Fitting an antibody to an acidic, helical phage protein

How can an antibody grip a surface that mixes carboxylates with exposed hydrocarbon? Acidic side chains need polar partners to replace their water, while nonpolar ones need a close-fitting cover. A site on a phage protein from Lactobacillus johnsonii, made of helices and a short loop, poses both problems.

Target sequence: MTEQQKQVLTAIAGFMLSAAYKIDQIETENEEEKSDGVGMIVSGVTQLVERFGLDEDEMTAKAGIAIMLDTVFDNFDTEASNFMDKLRKNLKGEN

Starting antibody Fv: VH: EVQLVESGGDLVKPGGSLKLSCAASGFTFDNYYMSWVRQTPDKRLEWVATILGKGGKTYYPDSVKGRFTISRDNAKNTLYLQMSSLKSEDSAMYYCARSPKKGTPYFHYWGQGTLVTVSA VL: DIVMTQSPSSLTVTAGEKVTMSCTSSQSEPGSNPPYMLITWYQQKPGQPPKVLIYWNRFRASGVPDRFTGSGSGTDFTLTISSVQAEDLAVYYCQNFYRGKWTFGGGTKLELK

Every structure and outcome here is computed, so statements about binding are a model's forecasts, not measurements. Numbering is sequential along each chain, with antibody residues marked heavy or light. Each mutant is made from and compared with the parent, the best design so far.

1. What do light F97Y and R99L do in CDR-L3? Prediction: The pair is tolerated without gain, and the parent stays. The new tyrosine hydroxyl hydrogen-bonds to target E31. Leucine still lies against target E32 but gives up arginine's salt bridge to D36 and its backbone hydrogen bond with S35. Gain and loss may cancel.

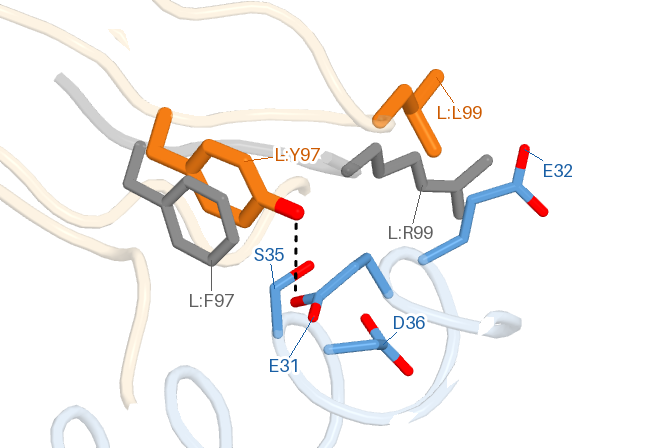
Light R99L and F97Y near target E31, E32, S35 and D36, with old side chains gray, new ones orange and target residues blue. Here and below, any dashes link polar atoms that lie close in one sampled model; the discussion ignores those that don't recur across predictions.

2. How do heavy G55R in CDR-H2 and T104P in CDR-H3 fare? Prediction: The modelled interface improves, and both are carried forward. Position 55, previously without a steady partner, makes a backbone hydrogen bond to target E27, and heavy K57 gains a bond to the backbone of target E29. Proline, like threonine, only grazes target D24. Better engagement of the acidic loop is a plausible cause.

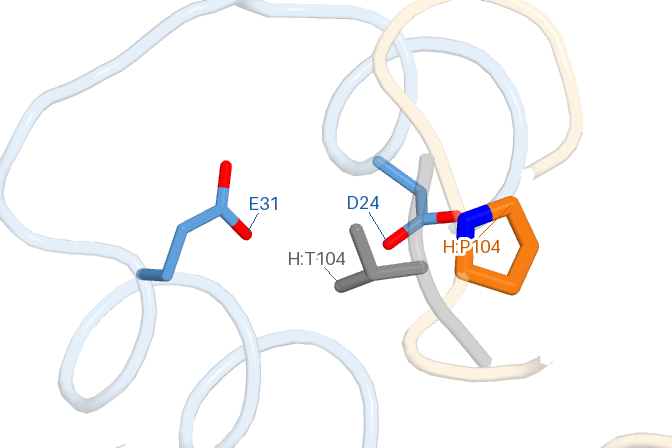
Heavy T104P beside target D24 and E31.

3. What follows from heavy Y33E in CDR-H1 with G53R in CDR-H2? Prediction: The pair is severely damaging and is dropped. In the parent, heavy Y33 lies against target E27 and E31, hydrogen-bonding to E31 and the T28 backbone, while heavy G53 just reaches E27. The mutant cannot be placed reliably. Glutamate may repel these acids, and arginine may not fit in glycine's space.

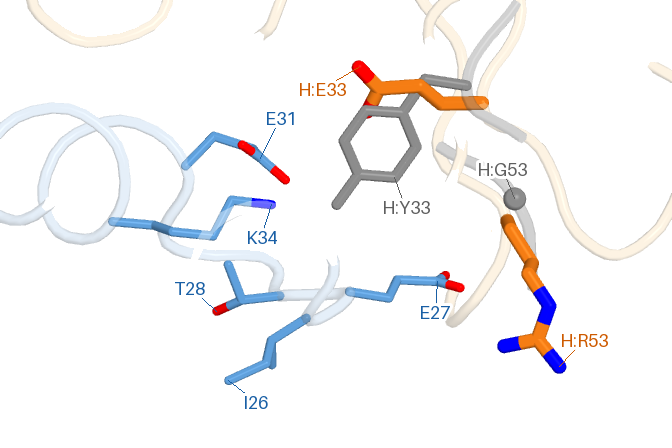
Heavy Y33E and G53R laid onto the parent's pose, near target E27, T28 and E31.

4. What about heavy D30S, Y33W and K102F? Prediction: Affinity is expected to fall sharply, so the parent stands. No reliable pose emerges. Heavy D30 has no steady contact to lose, but tryptophan lacks the hydroxyl that heavy Y33 offers target E31, and phenylalanine replaces a CDR-H3 lysine resting on target Q25. The blame cannot be divided.

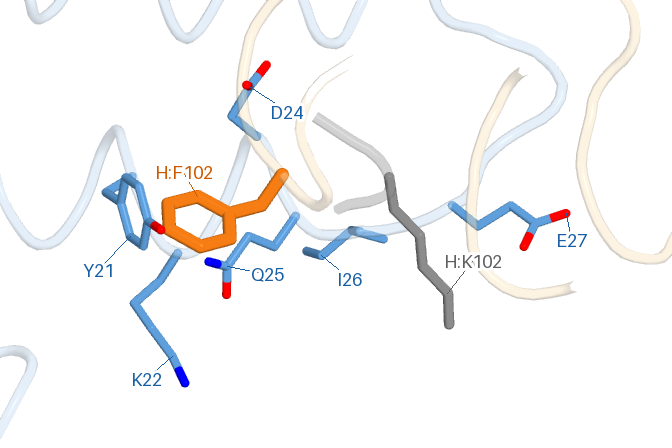
Heavy K102F laid onto the parent's pose, near target D24, Q25 and E27.

5. What happens with heavy L52W and light W56Y? Prediction: The modelled interface deteriorates, and neither is kept. Light W56 in CDR-L2 spans target L17, A20, Y21, D24, V38 and V42; tyrosine reaches only the valines. Heavy position 52 loses its contact with target E29, and the pose shifts. The smaller ring probably covers this largely nonpolar patch less well.

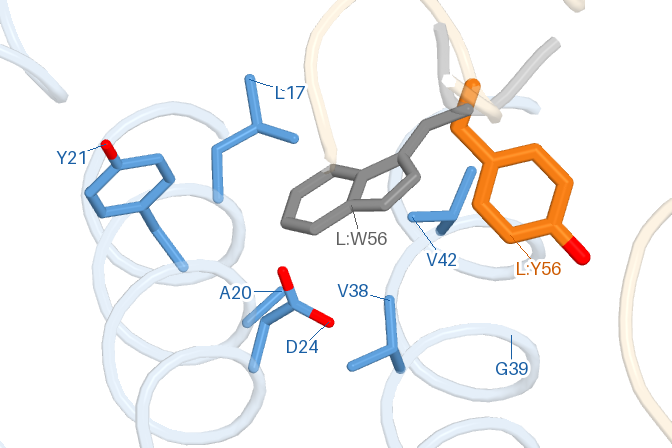
Light W56Y against target L17, A20, Y21, D24, V38 and V42.

6. How does heavy K54R combine with light P35T and Y36D in CDR-L1? Prediction: The set is computed to be unfavorable and is discarded. Its pose is uncertain. In the parent, heavy K54 bonds through its backbone to target E27, light P35 brushes target D36, and light Y36 covers target G39, M40 and S43. Aspartate would shrink that cover and bring negative charge near D36.

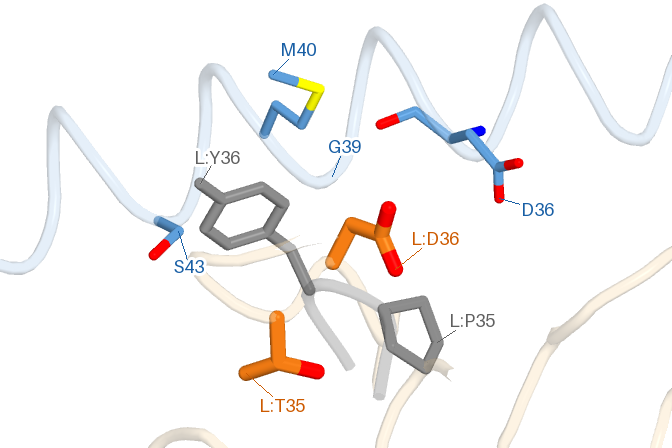
Light Y36D and P35T near target D36, G39, M40 and S43.

7. What does heavy G103S do alongside light F97Y? Prediction: The pair is expected to enhance affinity and becomes the parent. Where glycine only skims target D24 and K34, serine hydrogen-bonds to D24. Tyrosine keeps the ring's contacts with target E31 and S35 and adds a bond to E31. Both hydroxyls suit carboxylate partners, and this time light R99 keeps its salt bridge.

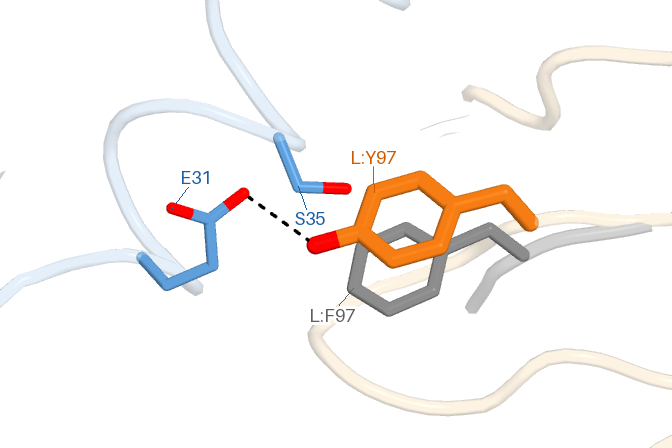
Light F97Y near target E31 and S35, with the old binder laid onto the new pose.

8. What comes of heavy K57N with light W56I? Prediction: The result is computed to be highly unfavorable, and the parent is retained. The model finds no convincing placement. Asparagine lacks the charge and reach of the lysine that bonds to the target E29 backbone. Isoleucine is nonpolar but, as mutant 5 also suggests, position 56 may need tryptophan's breadth.

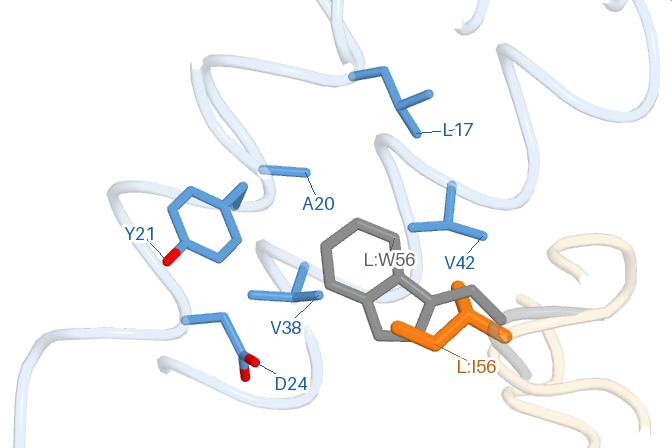
Light W56I laid onto the parent's pose, facing target L17, Y21, V38 and V42.

9. How do heavy Y33H, light Y98R and light R99Y fare? Prediction: They are expected to reduce affinity and are set aside. Light R98, replacing a marginal contact, takes over the salt bridge to target D36, while light Y99 retains only contact with E32. Histidine loses tyrosine's hydrogen bonds to target E31 and K34, and CDR-H2 loses its backbone bonds to E27. Moving the salt bridge apparently does not cover these losses.

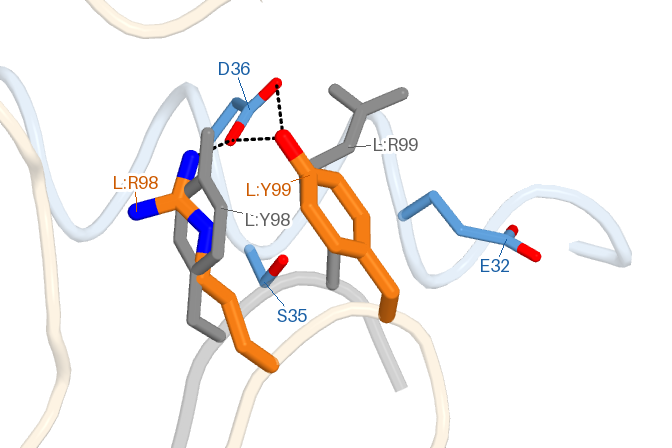
Light R99Y and Y98R near target E32, S35 and D36.

10. What is the effect of heavy G26D with light Y36R? Prediction: The change is about neutral, leaving the parent in place. Heavy position 26 has no steady target contact either way. Arginine keeps contact with target G39 and M40 and trades S43 for D36, so its long chain seems able to stand in for the ring. Gains and losses elsewhere may balance.

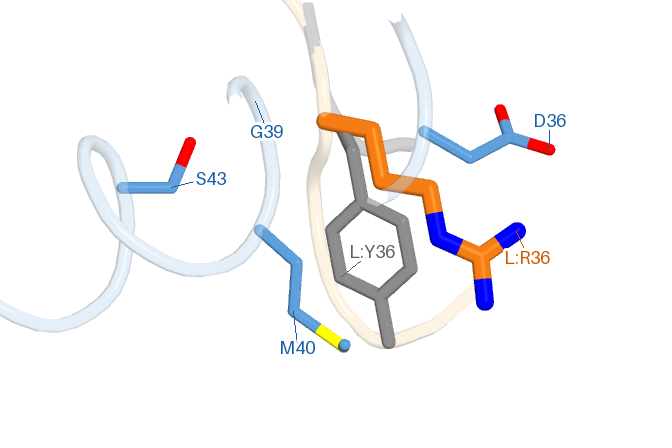
Light Y36R along target D36, G39, M40 and S43.

11. What do light F59W and Y98L bring? Prediction: The modelled interface deteriorates, so both are dropped. In CDR-L2, tryptophan keeps phenylalanine's contacts with target L17 and M59 and exchanges T60 for V45. Leucine, like tyrosine, stays at the fringe of target S35 and D36. These contacts do not explain the decline.

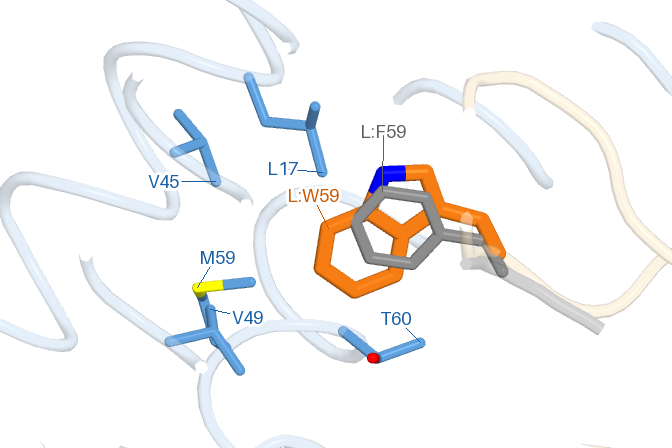
Light F59W among target L17, V45, M59 and T60.

12. What follows from heavy K57T and Y59D in CDR-H2? Prediction: A large loss of affinity is expected, and the parent stays. Lysine's bond to the target E29 backbone and tyrosine's contact with E31 both vanish, with neither replacement finding a steady partner. Removing a positive charge and adding a negative one probably suits this acidic stretch poorly.

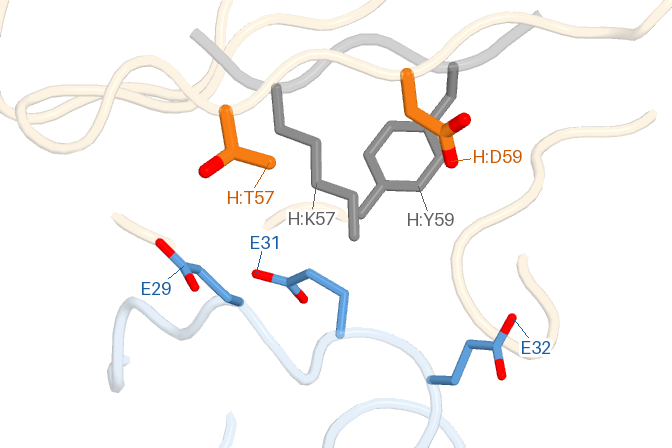
Heavy K57T and Y59D near target E29, E31 and E32.

13. What about heavy Y32R with S103L? Prediction: The pair is strongly damaging and is not kept. No trustworthy pose is found. Heavy Y32 makes only slight contact with target D77, whereas heavy S103 hydrogen-bonds to target D24. Leucine's side chain cannot make that bond and may crowd the carboxylate, though arginine could share the blame.

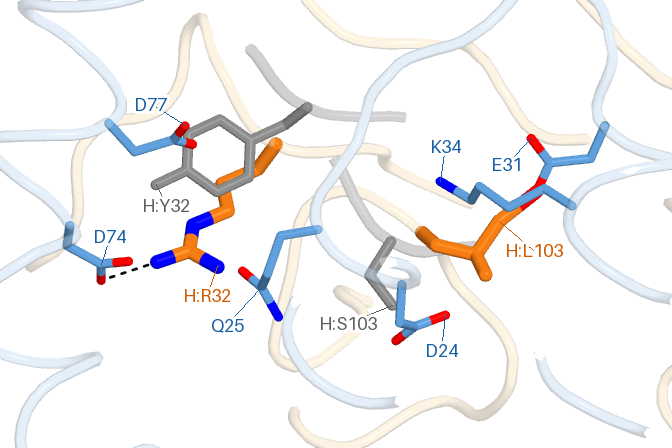
Heavy S103L and Y32R, with target D24, K34, D74 and D77.

14. How do light F59I and G100M fare? Prediction: They are advantageous, and the mutant becomes the parent. Isoleucine only brushes target L17, M59 and T60, where phenylalanine sits closely. Methionine gives CDR-L3 position 100 a new contact with target E31, and light N57 gains a hydrogen bond to target T46. These additions may outweigh the looser fit at 59.

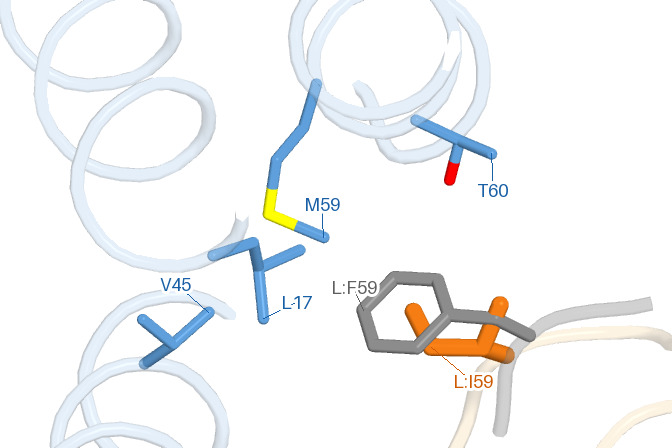
Light F59I near target L17, V45, M59 and T60.

15. What happens with heavy K102Y, light I59F and light A61L? Prediction: The modelled interface improves, and all are carried forward. Tyrosine keeps lysine's contacts with target Q25 and E27 and its backbone bond to K34, and adds a hydrogen bond to E27 that the phenylalanine of mutant 4 could not offer. Restored light F59 settles against target L17 and M59, while light L61 has no steady contact. Either ring may account for the gain.

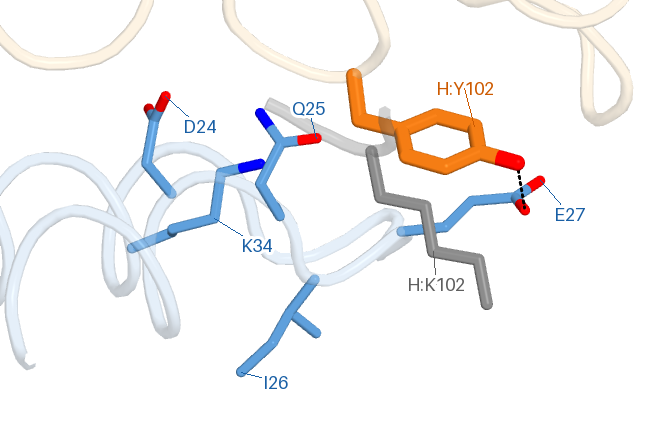
Heavy K102Y near target Q25, E27 and K34.

16. What do heavy S103F and light F59M do? Prediction: They are computed to be very unfavorable, and the parent stands. Phenylalanine reaches target V38, G39 and V42 but bonds to D24 only through its backbone. Methionine leaves target L17 and M59 for E56. The pose shifts and heavy Y33 loses target E31, suggesting that the new packing displaces the antibody.

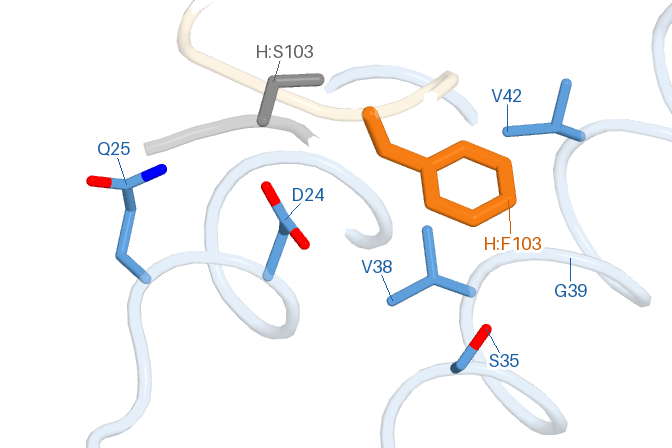
Heavy S103F near target D24, V38, G39 and V42.

The best design is mutant 15, with a confidently modelled interface predicted to be far better than the starting one. It carries heavy G55R, K102Y, S103 in place of glycine and T104P, with light A61L, F97Y and G100M.

Its sequence: VH: EVQLVESGGDLVKPGGSLKLSCAASGFTFDNYYMSWVRQTPDKRLEWVATILGKRGKTYYPDSVKGRFTISRDNAKNTLYLQMSSLKSEDSAMYYCARSPKYSPPYFHYWGQGTLVTVSA VL: DIVMTQSPSSLTVTAGEKVTMSCTSSQSEPGSNPPYMLITWYQQKPGQPPKVLIYWNRFRLSGVPDRFTGSGSGTDFTLTISSVQAEDLAVYYCQNYYRMKWTFGGGTKLELK

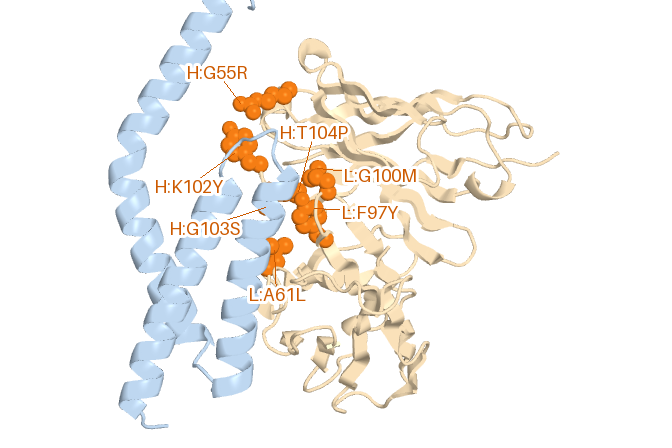
The whole final complex, target pale blue and binder pale orange, with side chains that differ from the start as orange spheres.

What does this target want? No substitution is tested alone, so the lessons are inferences. On the nonpolar helical face, the predictions favor tryptophan at light 56 over target L17, Y21, V38 and V42, and phenylalanine at light 59 against L17 and M59, though isoleucine is workable there. Light 36 takes tyrosine or arginine over target G39 and M40.

For the target's acids, they favor hydroxyls: heavy Y33 at E31, heavy Y102 at E27 and a small serine at heavy 103 for D24. Light R58 pairs with target E50 and E56, and light R99 with D36, although that bridge is lost at no net cost in mutant 1. Light Y97 and M100 also appear in improved designs.

The predictions argue against acidic residues at heavy 33, heavy 59 or light 36, smaller side chains at light 56 or heavy 57, and bulky nonpolar ones at heavy 103.